Researcher: The target is an archaeal DsrE family protein, and the binder is a nanobody, both numbered sequentially along the chain.

Target: MTSKVLVIIASGNPDKALAGMMYARNAIVHEWMEDVQVVFFGPSEELLSSNEQVAKSAAALADVTEPLACKYISDQQETSEDISGLGIGVKYVGTVVSNFIKEGYVPMVW

Starting design: QVQLVESGGGLVQVGGSLRLSCVVSGSVSSLNFIGWYRQAPGKRREMVADIWIGDIIDYAGSVKGRFTISRDNAKKTSYLQMNNVKPEDTGVYYCRLKYGLLYWGQGTQVTVSS

This is the structural model for those sequences.
């Protein structure tokens, strides 16, 4: 039975993004899962730059792990530097997400 | 619990070579996000090389072409081969694993002398 989770935070809805980060941070800190990886992939990436509450939550998450964000989207939105400044790794993540799934990570999309 | 132990540091002459090792112990099934960082005195810790899931590898521009990162998942070990070392490569080298939490080793000193 796998206990590895890939938390994909995609929604442009701040409440959903905050909920996803809250789950991920708690699962990491309390060791609910063997491994938890976090990827911002979609409209959520603009929230990291434009929404103070989301940015603060993401920085707090970055204190316990290194979340990733999709470079393709953040370059198009011109948010890559803001996101990187929060402690989030800005990388091309399509292949990374696929490889996690191939290795049996359970994807959760928020 | 998860522990990372670096070894292989020491004194090396300019232009020489050195290989660092990082052994991971504990409940870790794979080294999907393992990398090497370094810190020179008075400077911030900087990324040297990272291996990501699917064998995606990144290098800092200052070491590209000179250093090679690798991993052996069966031995739970990462290696950093340092070739053609320069004085600016002097520092404490740390391995880092992202496996839920971020885990760091204790560091191993590398000193490049003329």
């Amino acid at each position: 039975m796998t206990s590895k989770v890939l938390v994909i935070i995609a929604s442009g809805n701040p409440d959903k993004a905050l909920a996803g980060m809250m789950y991920a941070r708690n699962a990491i800190v309390h060791e609910w899962m063997e491994d938890v990886q976090v990827v911002f992939f979609g409209p959520s990436e603009e929230l990291l730059s434009s929404n103070e509450q989301v940015a603060k939550s993401a920085a707090a998450l970055a204190d316990v792990t290194e979340p990733l964000a999709c470079k393709y989207i953040s370059d198009q939105q011109e948010t890559s530097e803001d996101i990187s400044g929060l402690g989030i790794g800005v990388k091309y993540v399509g292949t990374v997400v696929s490889n996690f799934i191939k290795e049996g990570y359970v994807p959760m999309v928020w | 619990q998860v522990q990372l132990v670096e070894s292989g540091g020491g004194l090396v002459q300019v232009g020489g070579s050195l290989r660092l090792s990082c052994v991971v112990s504990g409940s870790v099934s794979s080294l999907n996000f393992i990398g090497w960082y370094r810190q020179a005195p008075g400077k911030r810790r900087e990324m040297v090389a990272d291996i990501w899931i699917g064998d995606i590898i990144d290098y800092a521009g200052s070491v590209k072409g000179r250093f090679t990162i690798s991993r052996d998942n069966a031995k739970k070990t990462s290696y950093l081969q340092m070739n053609n070392v320069k004085p600016e490569d002097t520092g404490v080298y740390y391995c880092r694993l992202k496996y839920g939490l971020l885990y760091w080793g204790q560091g191993t000193q590398v000193t490049v002398s003329s």

How does it sit?

Modeller: All structures and binding effects here are computed, not measured. The binder's CDR1 reaches target Lys4, Gln37, Leu68, Phe100 and Glu103. CDR2 meets Leu68, Lys91 and the helix carrying Val96, Asn99, Phe100 and Glu103. CDR3 lies against target Ile28, Glu34, Asp35 and residues 64 to 66.

Researcher: Is a binder mutant with Ile53→Leu, Tyr99→Trp and Leu102→Lys worth it?

Modeller: Probably not; binding is predicted to fall. In CDR2, Ile53 packs against the target helix. In CDR3, Tyr99 hydrogen-bonds to target Glu34 and rests on Asp35, while Leu102 covers Thr65. Losing the tyrosine hydroxyl or adding charge might hurt, but the mutant has no reliable placement to inspect.

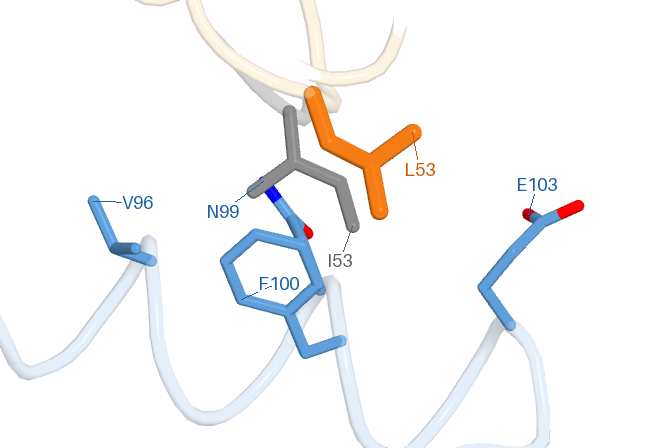
Ile53→Leu beside target Val96, Asn99, Phe100 and Glu103, with the old side chain gray, the new orange and the target blue. The close-ups each come from a single predicted structure, whose polar contacts are dashed; the text goes by what most predictions agree on, which may be fewer bonds.

Researcher: Should Ile53→Leu with Tyr99→Arg and Leu101→Val be avoided?

Modeller: Yes, predicted binding drops sharply. Arginine might seem suited to target Glu34 and Asp35, but it removes the ring lying on them, and valine shortens the CDR3 side chain touching target Ile28. With the placement uncertain, no single mutation can be blamed.

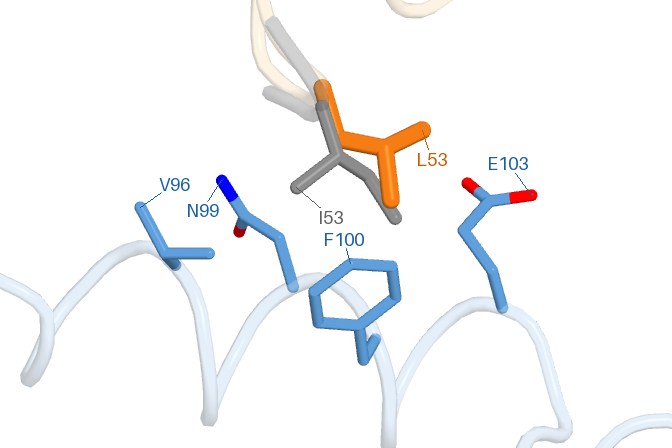
Ile53→Leu with target Val96, Asn99, Phe100 and Glu103.

Researcher: Would Ile53→Thr and Tyr99→His leave binding intact, or change it?

Modeller: Change it, much for the worse, by prediction. Threonine brings a hydroxyl toward hydrophobic target Val96 and Phe100, and histidine may not reach Glu34 as tyrosine does. That is inference, as no dependable pose emerges.

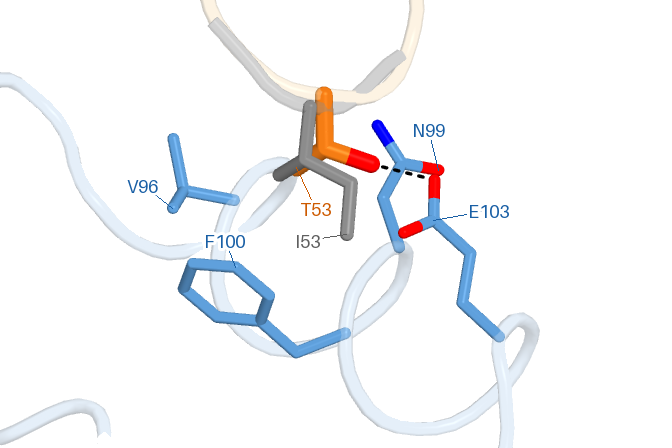
Ile53→Thr with target Val96, Asn99, Phe100 and Glu103.

Researcher: What about Ile53→Val with Tyr99→Arg? Worth it?

Modeller: Probably not; weaker binding is expected. Valine keeps isoleucine's branching against the helix, while arginine again replaces the aromatic ring. The pose is unresolved. Every mutant so far changes both positions, so their effects remain entangled.

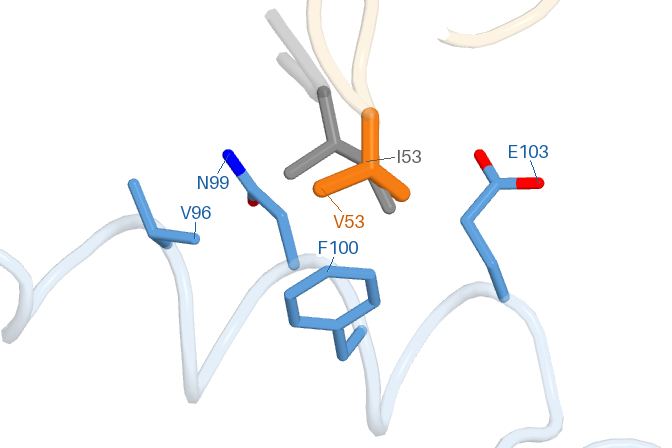
Ile53→Val with target Val96, Asn99, Phe100 and Glu103.

Researcher: Should Phe33→Trp be avoided?

Modeller: Not necessarily; it's predicted to be about neutral. This CDR1 ring keeps target Leu68 but trades Gln37 and Phe100 for Glu66. Binder Asn32 switches its hydrogen bond from Glu103 to Tyr105, Ile56 replaces Ile53 against Val96, and Lys98 gains a bond to Gln37. The changes seem to cancel, and the baseline, our best design so far, remains the start.

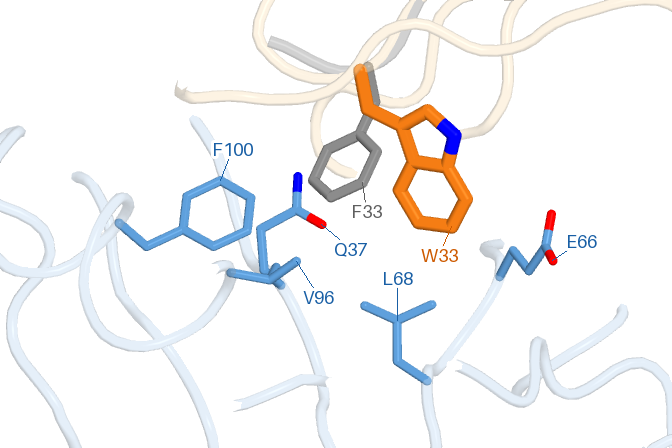
Phe33→Trp among target Gln37, Glu66, Leu68, Val96 and Phe100.

Researcher: Do Ser30→Thr, Trp52→Gly and Ile53→Phe leave binding intact?

Modeller: No, a large loss is predicted, with no trustworthy pose. Ser30 in CDR1 only grazes the target, but Trp52 in CDR2 packs against its Leu68 and Lys91. Glycine removes that side chain entirely, and phenylalanine may crowd the helix.

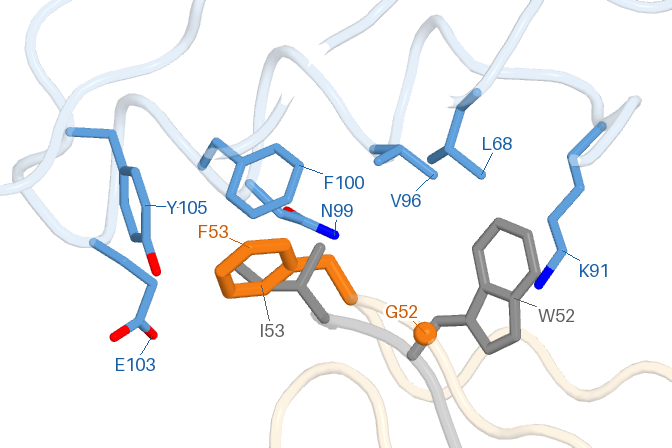
Ile53→Phe and Trp52→Gly near target Leu68, Lys91, Val96 and Phe100.

Researcher: I'm thinking about Asn32→Arg. Worth it?

Modeller: Probably not; binding is predicted to fall. Asn32 in CDR1 hydrogen-bonds to target Glu103. Arginine could form a salt bridge in principle, but the binder no longer settles convincingly. Perhaps the side chain is too long.

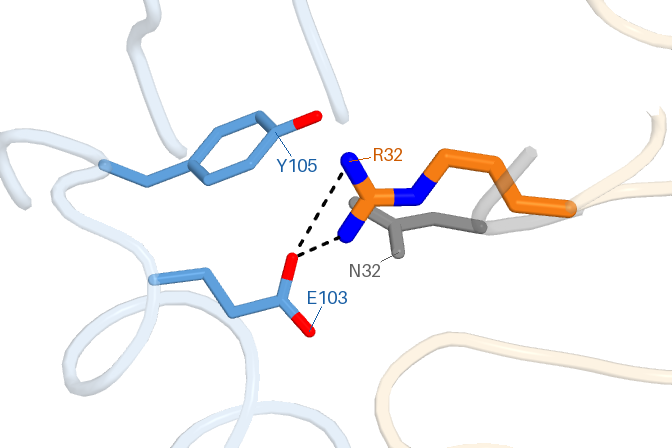
Asn32→Arg beside target Glu103 and Tyr105.

Researcher: Should Asp58→Asn with Lys98→Asn be avoided?

Modeller: No, the pair boosts predicted binding and becomes the baseline. In CDR2, position 58 loses its salt bridge to target Lys91 and has no steady contact left. In CDR3, Asn98 stops packing on target Glu66 but keeps lysine's hydrogen bond to that backbone and adds one to Gln37. A short amide may fit better, though neither mutation is isolated.

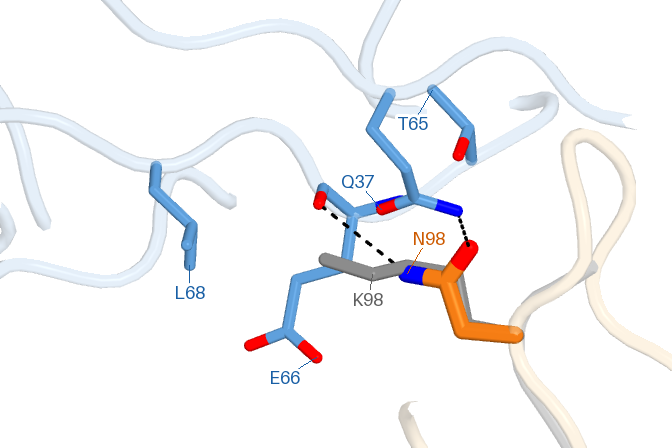
Lys98→Asn among target Gln37, Thr65, Glu66 and Leu68.

Researcher: Does Phe33→Ile leave binding intact, or change it?

Modeller: It changes it for the better in the prediction, so it is carried forward. Isoleucine keeps target Phe100 but leaves Gln37 and Leu68. Binder Asn32 loses its bond to Glu103, and Asn98 its bond to the Glu66 backbone. These losses don't explain the gain.

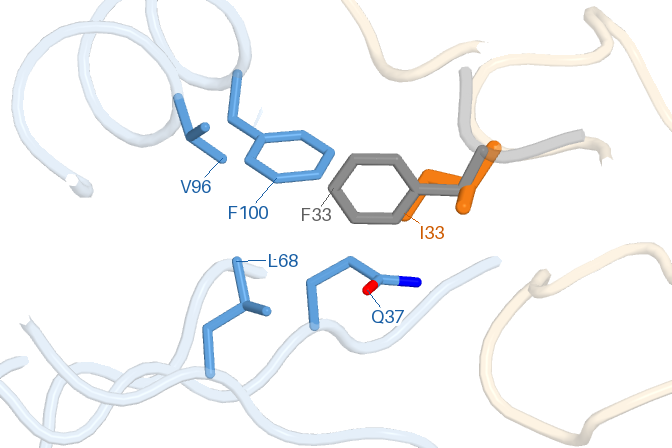
Phe33→Ile near target Gln37, Leu68, Val96 and Phe100.

Researcher: Is Leu102→Ile worth it?

Modeller: Not for binding; little change is expected, and the baseline keeps leucine. Isoleucine still packs against target Thr65, though the backbone hydrogen bond to Val64 goes. A similarly sized hydrophobic side chain apparently suffices.

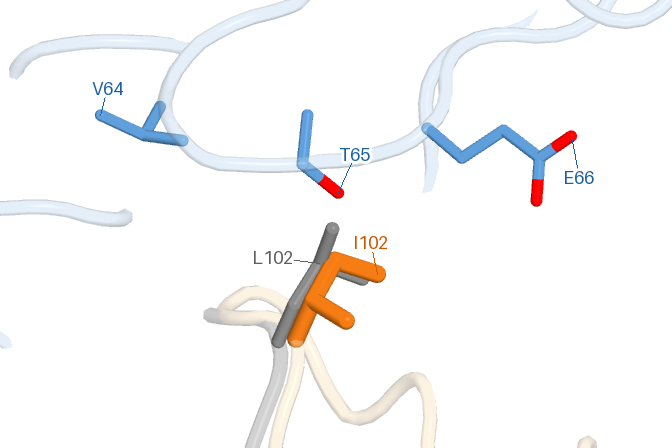
Leu102→Ile beside target Val64, Thr65 and Glu66.

Researcher: Should Ser29→Lys with Asn32→Val be avoided?

Modeller: Yes, predicted binding drops. In the baseline's CDR1, Ser29 hydrogen-bonds to target Lys4 and Glu34, and Asn32 to Tyr105. Lysine merely rests against Glu34, and valine only brushes Asp35 and Tyr105. The lost polar bonds are a plausible cause.

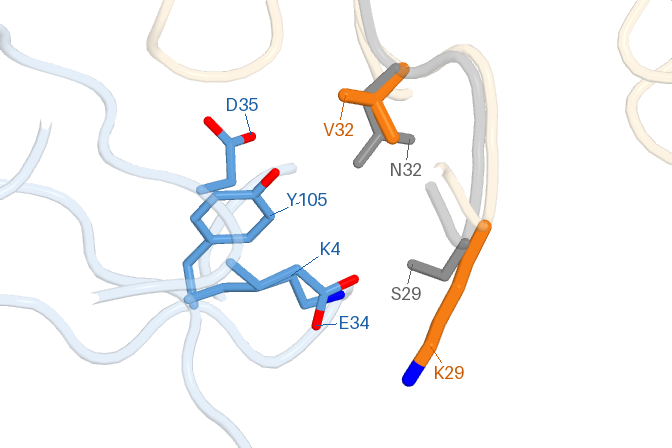
Ser29→Lys and Asn32→Val near target Lys4, Glu34, Asp35 and Tyr105.

Researcher: Should I expect Leu102→Tyr to leave binding intact?

Modeller: No, it is predicted to weaken it greatly. Leucine sits on target Thr65, its backbone bonded to Val64, whereas tyrosine yields no credible pose. Since isoleucine is tolerated, the bulkier, more polar ring probably doesn't fit.

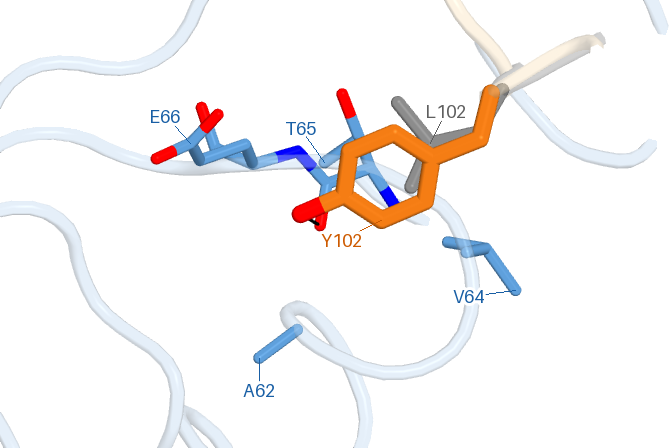
Leu102→Tyr near target Ala62, Val64, Thr65 and Glu66.

Researcher: Are Ile53→Thr, Arg96→Lys and Asn98→Leu worth making together?

Modeller: Probably not; predicted binding falls steeply. Threonine makes the helix contact more polar. In CDR3, lysine may not reproduce Arg96's salt bridge to target Glu66, and leucine lacks Asn98's amide for bonding to Gln37. Without a firm pose, all three are suspects.

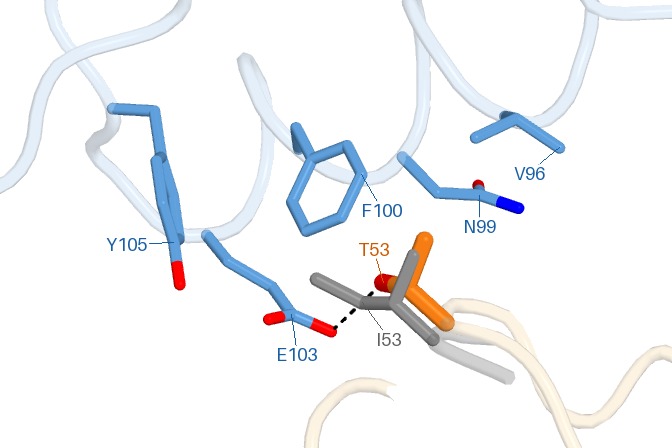
Ile53→Thr near target Val96, Asn99, Phe100, Glu103 and Tyr105.

Researcher: Should Ser29→Asp be avoided?

Modeller: Yes, modelled binding drops. Aspartate forms a salt bridge with target Lys4 but puts negative charge beside Glu34. Repulsion likely outweighs the bridge, whereas neutral serine can bond to both.

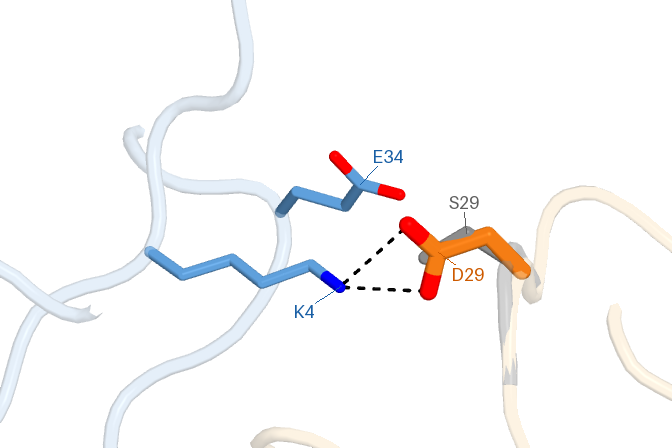
Ser29→Asp with target Lys4 and Glu34.

Researcher: Would Ser30→Gly and Gly54→Ala leave binding intact, or change it?

Modeller: Change it, for the worse, the prediction says. Position 30 loses a faint touch on target Lys4. In CDR2, Ala54 packs against target Asn99, which glycine only skims, and binder Leu102 gains contact with Val64. But binder Ser29, Ile53 and Gly100 lose hydrogen bonds to Glu34, Asn99 and Thr65 respectively. The added methyl or the looser CDR1 may shift the fit.

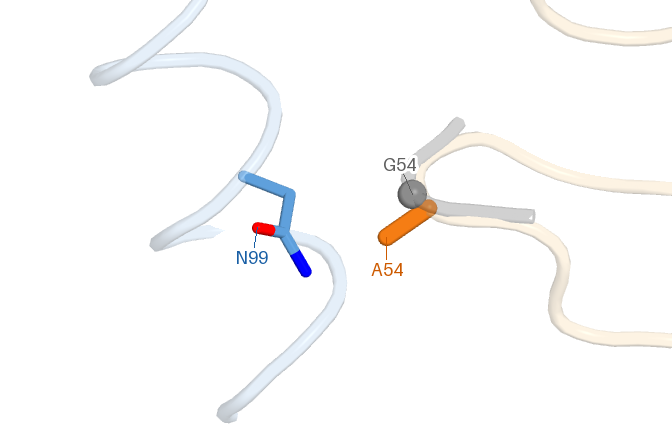
Gly54→Ala beside target Asn99.

Researcher: How about Trp52→Leu, Ile53→Val and Ile57→Thr? Worth it?

Modeller: Probably, yes. A gain is predicted, making this CDR2 mutant the baseline. Leu52 gives up target Leu68 but keeps Lys91. Val53 retains the helix packing and the backbone bond to Asn99, and regains Val96. Position 57 has no steady contact before or after. Binder Asn98 adds bonds to Thr65 and the Glu66 backbone. Smaller side chains may let the loops seat better, but the credit can't be divided. Valine's tolerance here does cast suspicion on Tyr99→Arg in the earlier pairing.

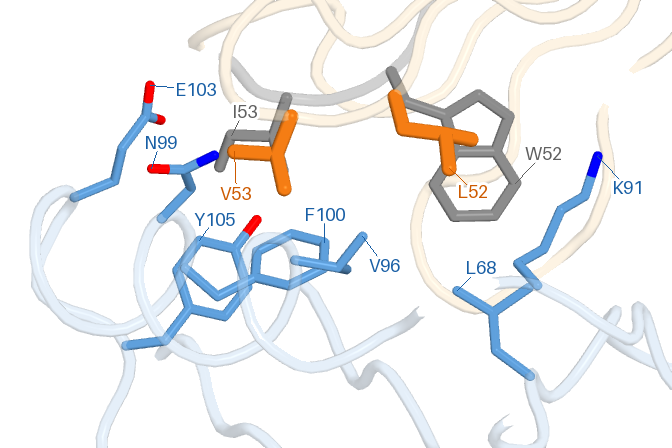
Ile53→Val and Trp52→Leu near target Leu68, Lys91, Val96, Asn99 and Phe100.

Researcher: Which design is best overall?

Modeller: That one, carrying Phe33→Ile, Trp52→Leu, Ile53→Val, Ile57→Thr, Asp58→Asn and Lys98→Asn. It has a confidently modelled interface and is predicted to bind far better than the start.

Final design: QVQLVESGGGLVQVGGSLRLSCVVSGSVSSLNIIGWYRQAPGKRREMVADILVGDITNYAGSVKGRFTISRDNAKKTSYLQMNNVKPEDTGVYYCRLNYGLLYWGQGTQVTVSS

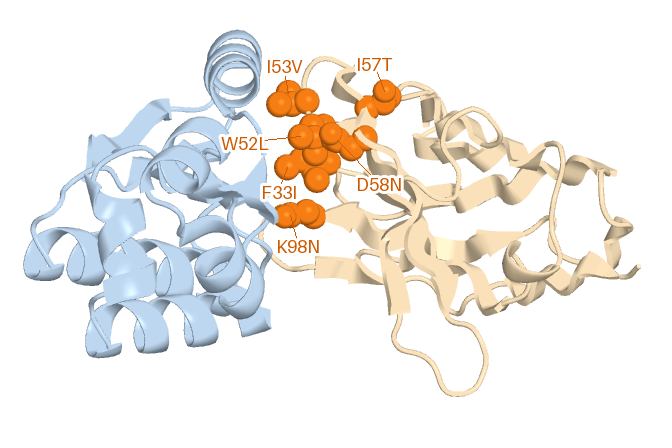
The final complex, with the target pale blue, the binder pale orange and the changed side chains as orange spheres.

Researcher: So what does this target want from a binder?

Modeller: The predictions favor modest aliphatic side chains: binder Ile33 on target Phe100, Val53 on the same helix, Leu52 on Lys91, Leu101 on Ile28, and leucine or isoleucine at 102 on Thr65.

They also favor neutral hydrogen-bonding groups: binder Ser29 at target Lys4, Asn32 at Glu103 and Tyr105, Asn98 at Gln37, Thr65 and the Glu66 backbone, and Tyr99 at Glu34. The backbones of binder Val53, Gly100 and Leu102 add further bonds. Binder Arg96 and Asp50 form salt bridges with target Glu66 and Lys91, while Asp58's bridge appears dispensable.

They disfavor aspartate at binder position 29, arginine at 32 and tyrosine at 102. On weaker evidence from combined mutations, they also argue against replacing Tyr99, stripping position 52 to glycine, or making 53 polar or aromatic.